The binder covers a surface of bacterial pyruvate formate-lyase-activating enzyme built from the strands and loops near its N-terminus, flanked by an aromatic-rich helix and loop and by segments from later in the chain.

The target sequence is: MKGRIHSFQSLGAVDGPGVRYVVFLQGCTLRCAYCHNPDTWNFDGTEYTVDEVLEKILRYKPYFWENGGVTVSGGEPLLQWEFVSELFRRLHNEGIHTALDTTGIGDPEGARSVLLQTDLVLCDLKFSVAEDYLRYCRGNMDTVLRFLKQTEKLRVPLWIRHVVVPNLTDGRDHILKIAELASGFSNLERLELLPFRKLCRSKYEAMGLPFPFSDYDECTDARIRELYQMIENRFPKMAGYFHFEKKAL

The starting design, a three-helix minibinder of 66 residues, is: MSELYEEARERYIELLRERYPEYFELRSQGGIPPEPFPADPETYYRLRREYMELIDEVRREARRRR

Predicted starting complex, target first:
Amino acid sequence: MKGRIHSFQSLGAVDGPGVRYVVFLQGCTLRCAYCHNPDTWNFDGTEYTVDEVLEKILRYKPYFWENGGVTVSGGEPLLQWEFVSELFRRLHNEGIHTALDTTGIGDPEGARSVLLQTDLVLCDLKFSVAEDYLRYCRGNMDTVLRFLKQTEKLRVPLWIRHVVVPNLTDGRDHILKIAELASGFSNLERLELLPFRKLCRSKYEAMGLPFPFSDYDECTDARIRELYQMIENRFPKMAGYFHFEKKAL
Amino acid sequence: MSELYEEARERYIELLRERYPEYFELRSQGGIPPEPFPADPETYYRLRREYMELIDEVRREARRRR
């Protein structure tokens, strides 16, 4: 069983709880306008067997401690669900926590196979209405919502993330709809608003591609705090799901 | 238990922000570095050692608070 891999990160800190080994898979069918990883879109990458990846990961197992583990991310891991399902099964045999970082777009039976071996899902809810999902991601929002329902049925812990783009996805009605949708999943453990940044521009330039959101402003941390307050004012119980990195300096 | 490791992770994040600001800012937004990170064994062993030291610091502080 082989997977197509973009790259690895051996001591990741921002891809789930604890310190984690991160496997970035190659290949994605979405074309999100704010994508930071256009270099994962094609299906090239390097082929690895499950055994080869497991061997790499096991060298880092002592450093996962109680709350670390492995995160599979990249392009879209569900496009390679057979590889991910087998890798996660093998990781569980080693007592290693498994996290799936996915858009939710993939074959429903394949997604179920992966989720049966998944301890945590990180999933983006990119837009609040289906026409924006299609327009800005070439994605089907109903597919994402059905995937999230699968995570709920299987009782897999869920972290939802939403990238905030000023003057596009920071309006009151939109943000409250995102919160409402997220709150509809009983397995939700975290809702995280992420400020849109344009750090990926060099990748687009190197690939000779225009960055679709180059004309949008970056989102400020202050705006993110305002939006969390807006959600809390309308849905007070949602505050228990917020995550905002506070740095003790 | 898991709270101690989460505190150590938070300190490790601050170390990454200080030492590797470009890498951290890219990763915090979901961007994948153009090259694997750590890119070399020397950097890997240094970061591993520093994270282990942060865990030990957090453990010592937790004992003092008891």

All structures and outcomes here are computed predictions, untested by experiment. Each mutant is made from, and compared with, the best design so far, called the incumbent. Edited residues always belong to the binder, and target residues are marked as such.

The first mutant, F24->H, P33->A and F37->Y, ranks worse than the start. The original residues only graze the target. H24 hydrogen-bonds to target E245, but binder R9 loses its salt bridge to that glutamate, possibly an unfavorable exchange.

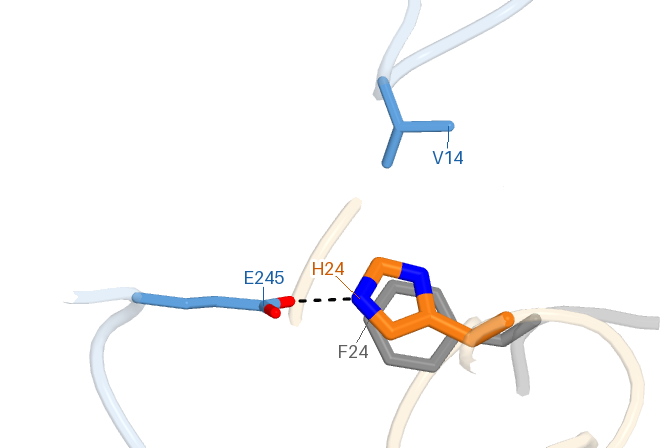
F24->H near target V14 and E245, with the old side chain gray, the new one orange and target residues blue. The close-ups each come from a single predicted structure, whose polar contacts are dashed; the description keeps to bonds found in a majority of the models.

I13->A, Q29->K and I32->F bring a large predicted loss. In the incumbent, I32 nestles among target H6, F24, N37 and G74, where a phenyl ring may be too bulky. The mutant cannot be placed reliably on the target, so this remains conjecture.

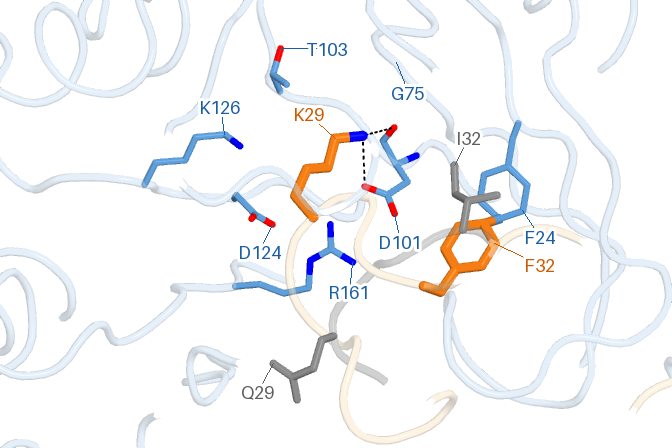
I32->F and Q29->K with target F24, D101, K126 and R161.

With Y5->W, Y44->M and R59->W, predicted binding is reduced. Both tryptophans keep their predecessors' contact with target W65. Methionine, however, gives up the packing of Y44 against target S10, L11 and Y60, a plausible source of the loss.

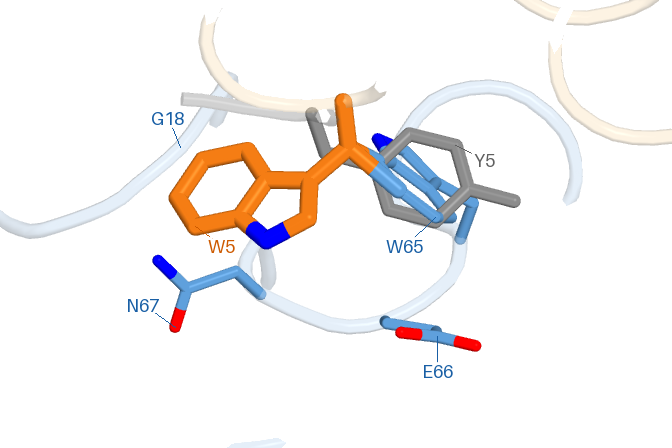
Y5->W beside target W65, E66 and N67.

The mutant R9->K, P36->S and R48->E is a better predicted binder and becomes the incumbent. The binder shifts, and position 48 in helix 3 leaves target Y63 to hydrogen-bond with target Q9 and S10 and lie against target L11. A carboxylate suits such hydrogen-bond donors, which may outweigh the loss of the R9 salt bridge to target E245. K9 rests on target G18 and V19, while S36 makes no lasting contact.

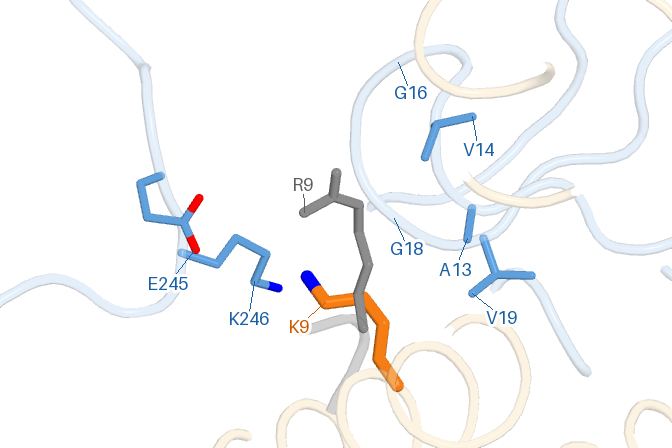
R9->K with target A13, G18, V19 and E245.

E25->T, I32->P and Y51->F together rank far worse. Each edit removes a polar link: T25 loses the salt bridge to target R197, P32 the backbone hydrogen bond to target N37, and F51 the hydrogen bond to the backbone of target Y63. Proline has no amide hydrogen and phenylalanine no hydroxyl, and their remaining packing apparently does not compensate.

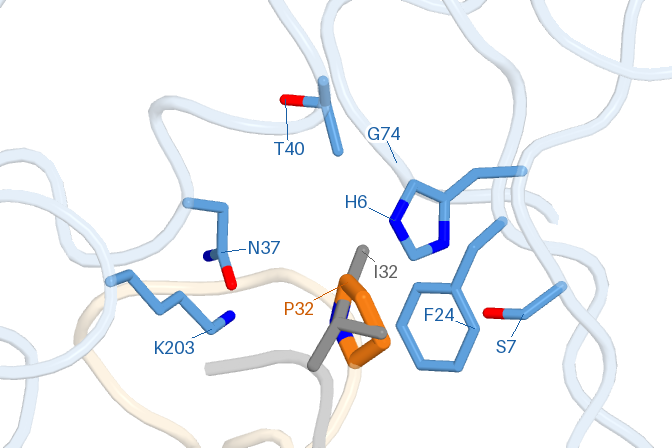
I32->P among target H6, F24, N37, T40 and K203.

Combining K9->R, E22->D and E48->D gives a much poorer predicted binder. R9 regains its salt bridge to target E245, and D22 meets target L199. D48 still bonds to target S10 but no longer to target Q9, suggesting that the extra length of glutamate matters.

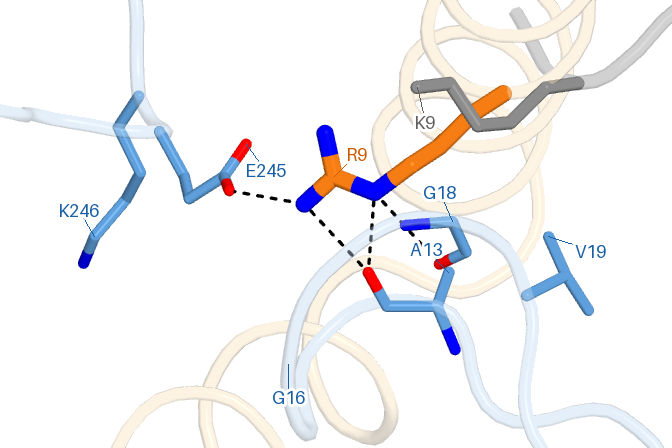
K9->R with target A13, G18, V19 and E245.

A39->D, E50->D and I55->V yield a predicted gain, and all are carried forward. Neither position 39 nor 50 engages the target steadily, before or after. V55 touches target W65 as well as Y63, where isoleucine met only the latter. The smaller side chain may fit this aromatic patch better, although its effect is not isolated.

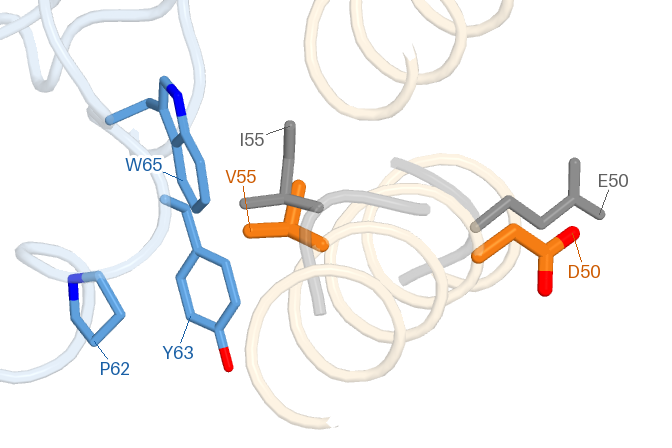
I55->V and E50->D with target P62, Y63 and W65.

The mutant Y23->W, F24->L and R59->K ranks worse than the new incumbent. W23 touches target Q9 without tyrosine's hydrogen bond, L24 stays on target V14, and position 59 moves from target W65 to P62. Binder M52, D56 and V58 also lose packing against target aromatics, so helix 3 may sit less well.

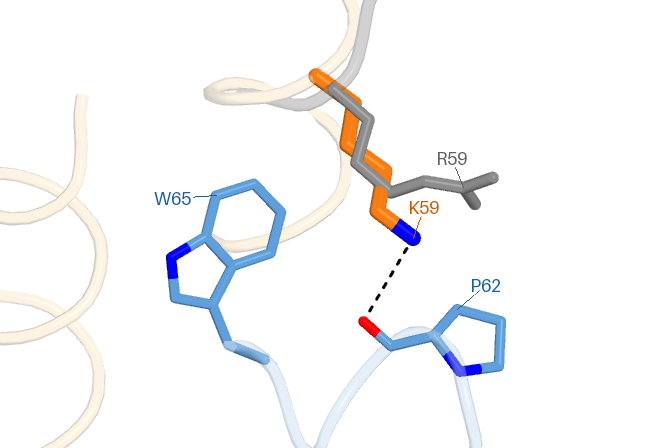
R59->K beside target P62 and W65.

Y23->W, L26->F and T43->G leave predicted binding essentially unchanged, and the incumbent stays. W23 again lacks the hydrogen bond to target Q9, while F26 reaches beyond target L199 to H36, C200 and K203. Position 43 remains off the interface. Either these changes matter little or they offset one another.

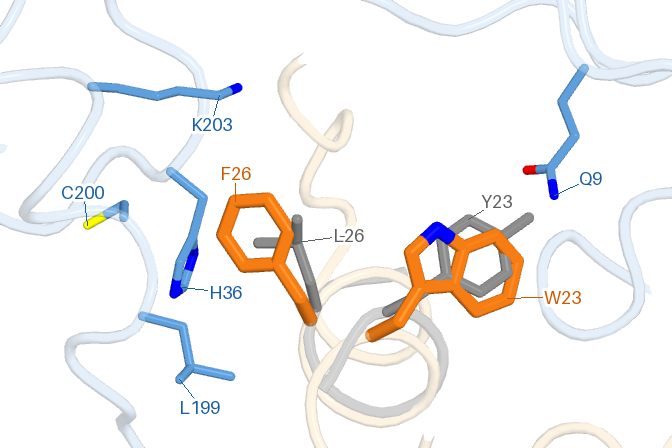
L26->F and Y23->W with target Q9, H36, L199, C200 and K203.

K9->L, E25->W and V55->F make a poorer predicted binder. The pose moves, and W25 lies on target P195, whereas glutamate formed salt bridges with target R197 and K246. F55 adds target P62, but binder V58 and R59 leave target W65. Lost charge pairing and crowding are both plausible causes.

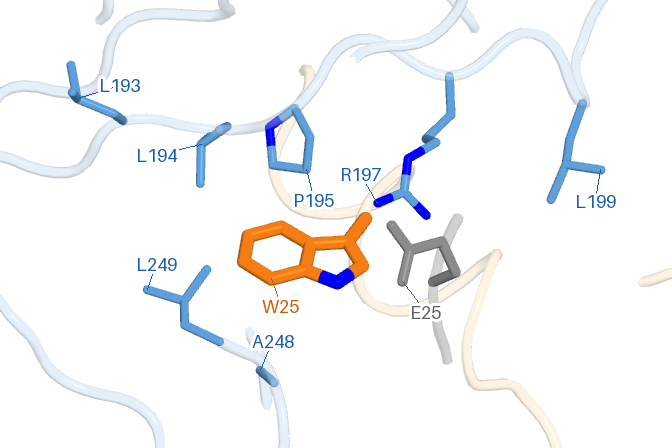
E25->W near target P195, R197 and L199.

For R27->N, G30->Q and G31->T, the predicted loss is large. Short, neutral N27 cannot replace the salt bridge from arginine to target D15, and it also leaves target F24. As the binder shifts, the backbone hydrogen bond to target N37 passes from position 30 to 31, perhaps because the loop needs glycine's freedom to hold its original shape.

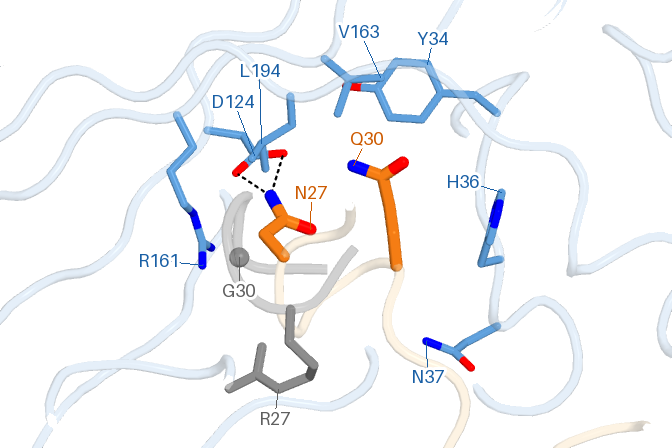
R27->N and G30->Q with target H36, N37 and L194, the old binder superimposed on the new pose.

The mutant L16->I, E48->R and D56->E ranks far worse. Position 16 is peripheral with either side chain. R48, like aspartate before it, keeps target S10 and L11 but loses the bond to target Q9, and E56 gives up the hydrogen bond to target Y63. Both changes suggest that helix 3 needs closely matched polar groups.

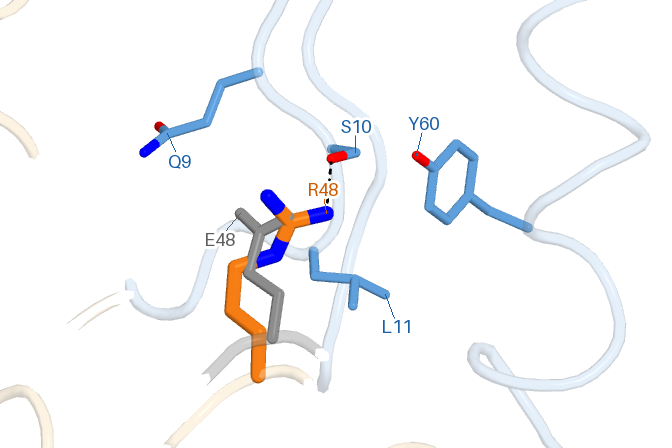
E48->R with target Q9, S10, L11 and Y60.

With K9->F, Y51->L and V55->I, predicted binding is greatly reduced. F9 adds contact with target A13, and I55 retains target Y63 and W65. L51 keeps target L11 but loses target V19 and the bond to the target Y63 backbone. Phenylalanine lost that bond too, which points to a role for the tyrosine hydroxyl.

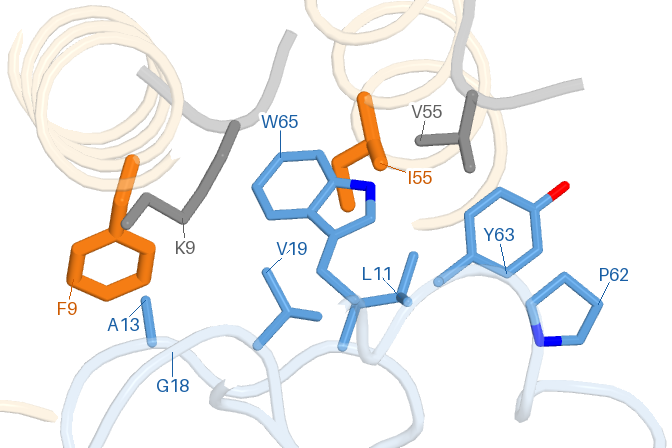
K9->F and V55->I with target A13, G18, V19, Y63 and W65.

Q29->T, G31->N and I32->L produce a much poorer predicted binder. Although an isomer of isoleucine, L32 only skims the target in the altered pose, without its backbone bonds to target N37 and K203. N31 now meets target H6 and F24, and binder R27 loses its salt bridge to target D15. The loop appears to have slipped out of register.

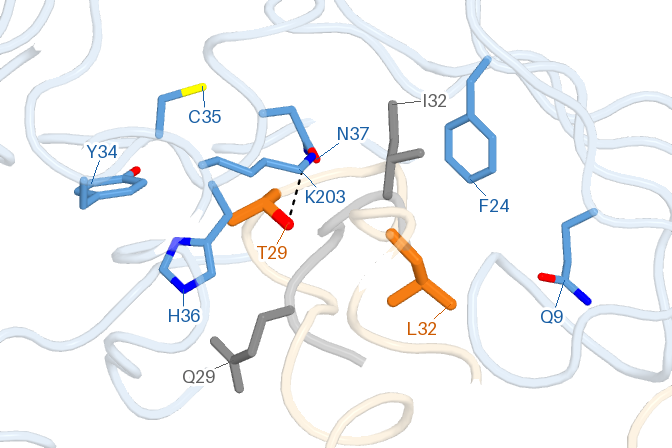
I32->L and Q29->T with target F24, H36, N37 and K203.

Q29->R, G30->D and R59->W result in a large predicted loss. Q29 lay against target H36 and R197. R29 instead pairs with target D101, close to the like charges of target K126 and R161. The binder shifts, separating its R27 from target D15 and F24. Because W59 stays on target W65, this rearrangement seems the likelier cause.

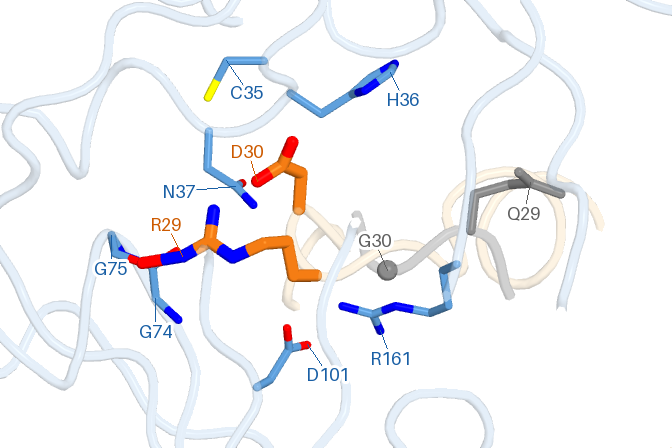
Q29->R and G30->D with target H36, N37, D101 and R161, the old binder superimposed on the new pose.

The mutant R17->S, F24->P and M52->P ranks far worse. No reliable pose emerges, so its contacts are unknown. In the incumbent, binder F24 covers target V14, and M52 covers target L11, Y60 and Y63. Prolines at these positions probably distort helices 2 and 3.

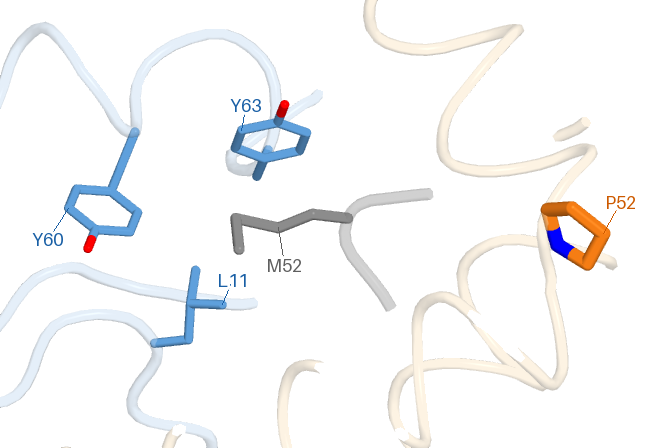
M52->P with target L11, Y60 and Y63, the mutant superimposed on the earlier design's pose.

The best design overall carries R9->K, P36->S, A39->D, R48->E, E50->D and I55->V. It is a better predicted binder than the start, with a confidently modelled interface.

Its sequence is: MSELYEEAKERYIELLRERYPEYFELRSQGGIPPESFPDDPETYYRLERDYMELVDEVRREARRRR

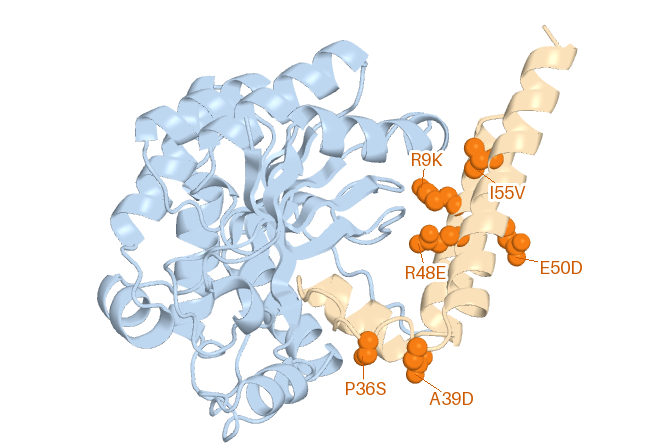
The final complex, with the target pale blue, the binder pale orange and side chains that differ from the start as orange spheres.

Because every mutant combines edits, the needs of single positions are inferred. On helix 3, the predictions favor glutamate at 48 to reach target Q9 and S10, and tyrosine at 51 to cover target L11 and V19 while bonding to the target Y63 backbone. Binder M52, a compact V55, D56 and R59 line the target's aromatic patch. On helix 2, they favor an acid at 25 facing target R197 and K246, and arginine at 27 facing target D15. Binder Q29, G30 and G31 lead to I32, which combines hydrophobic packing with backbone bonds to target N37 and K203. On helix 1, lysine at 9 accompanies the best results.

The predictions disfavor remodelling binder positions 29 to 32, placing prolines within helices, and trading salt bridges or the Y51 hydroxyl for hydrophobic contact alone.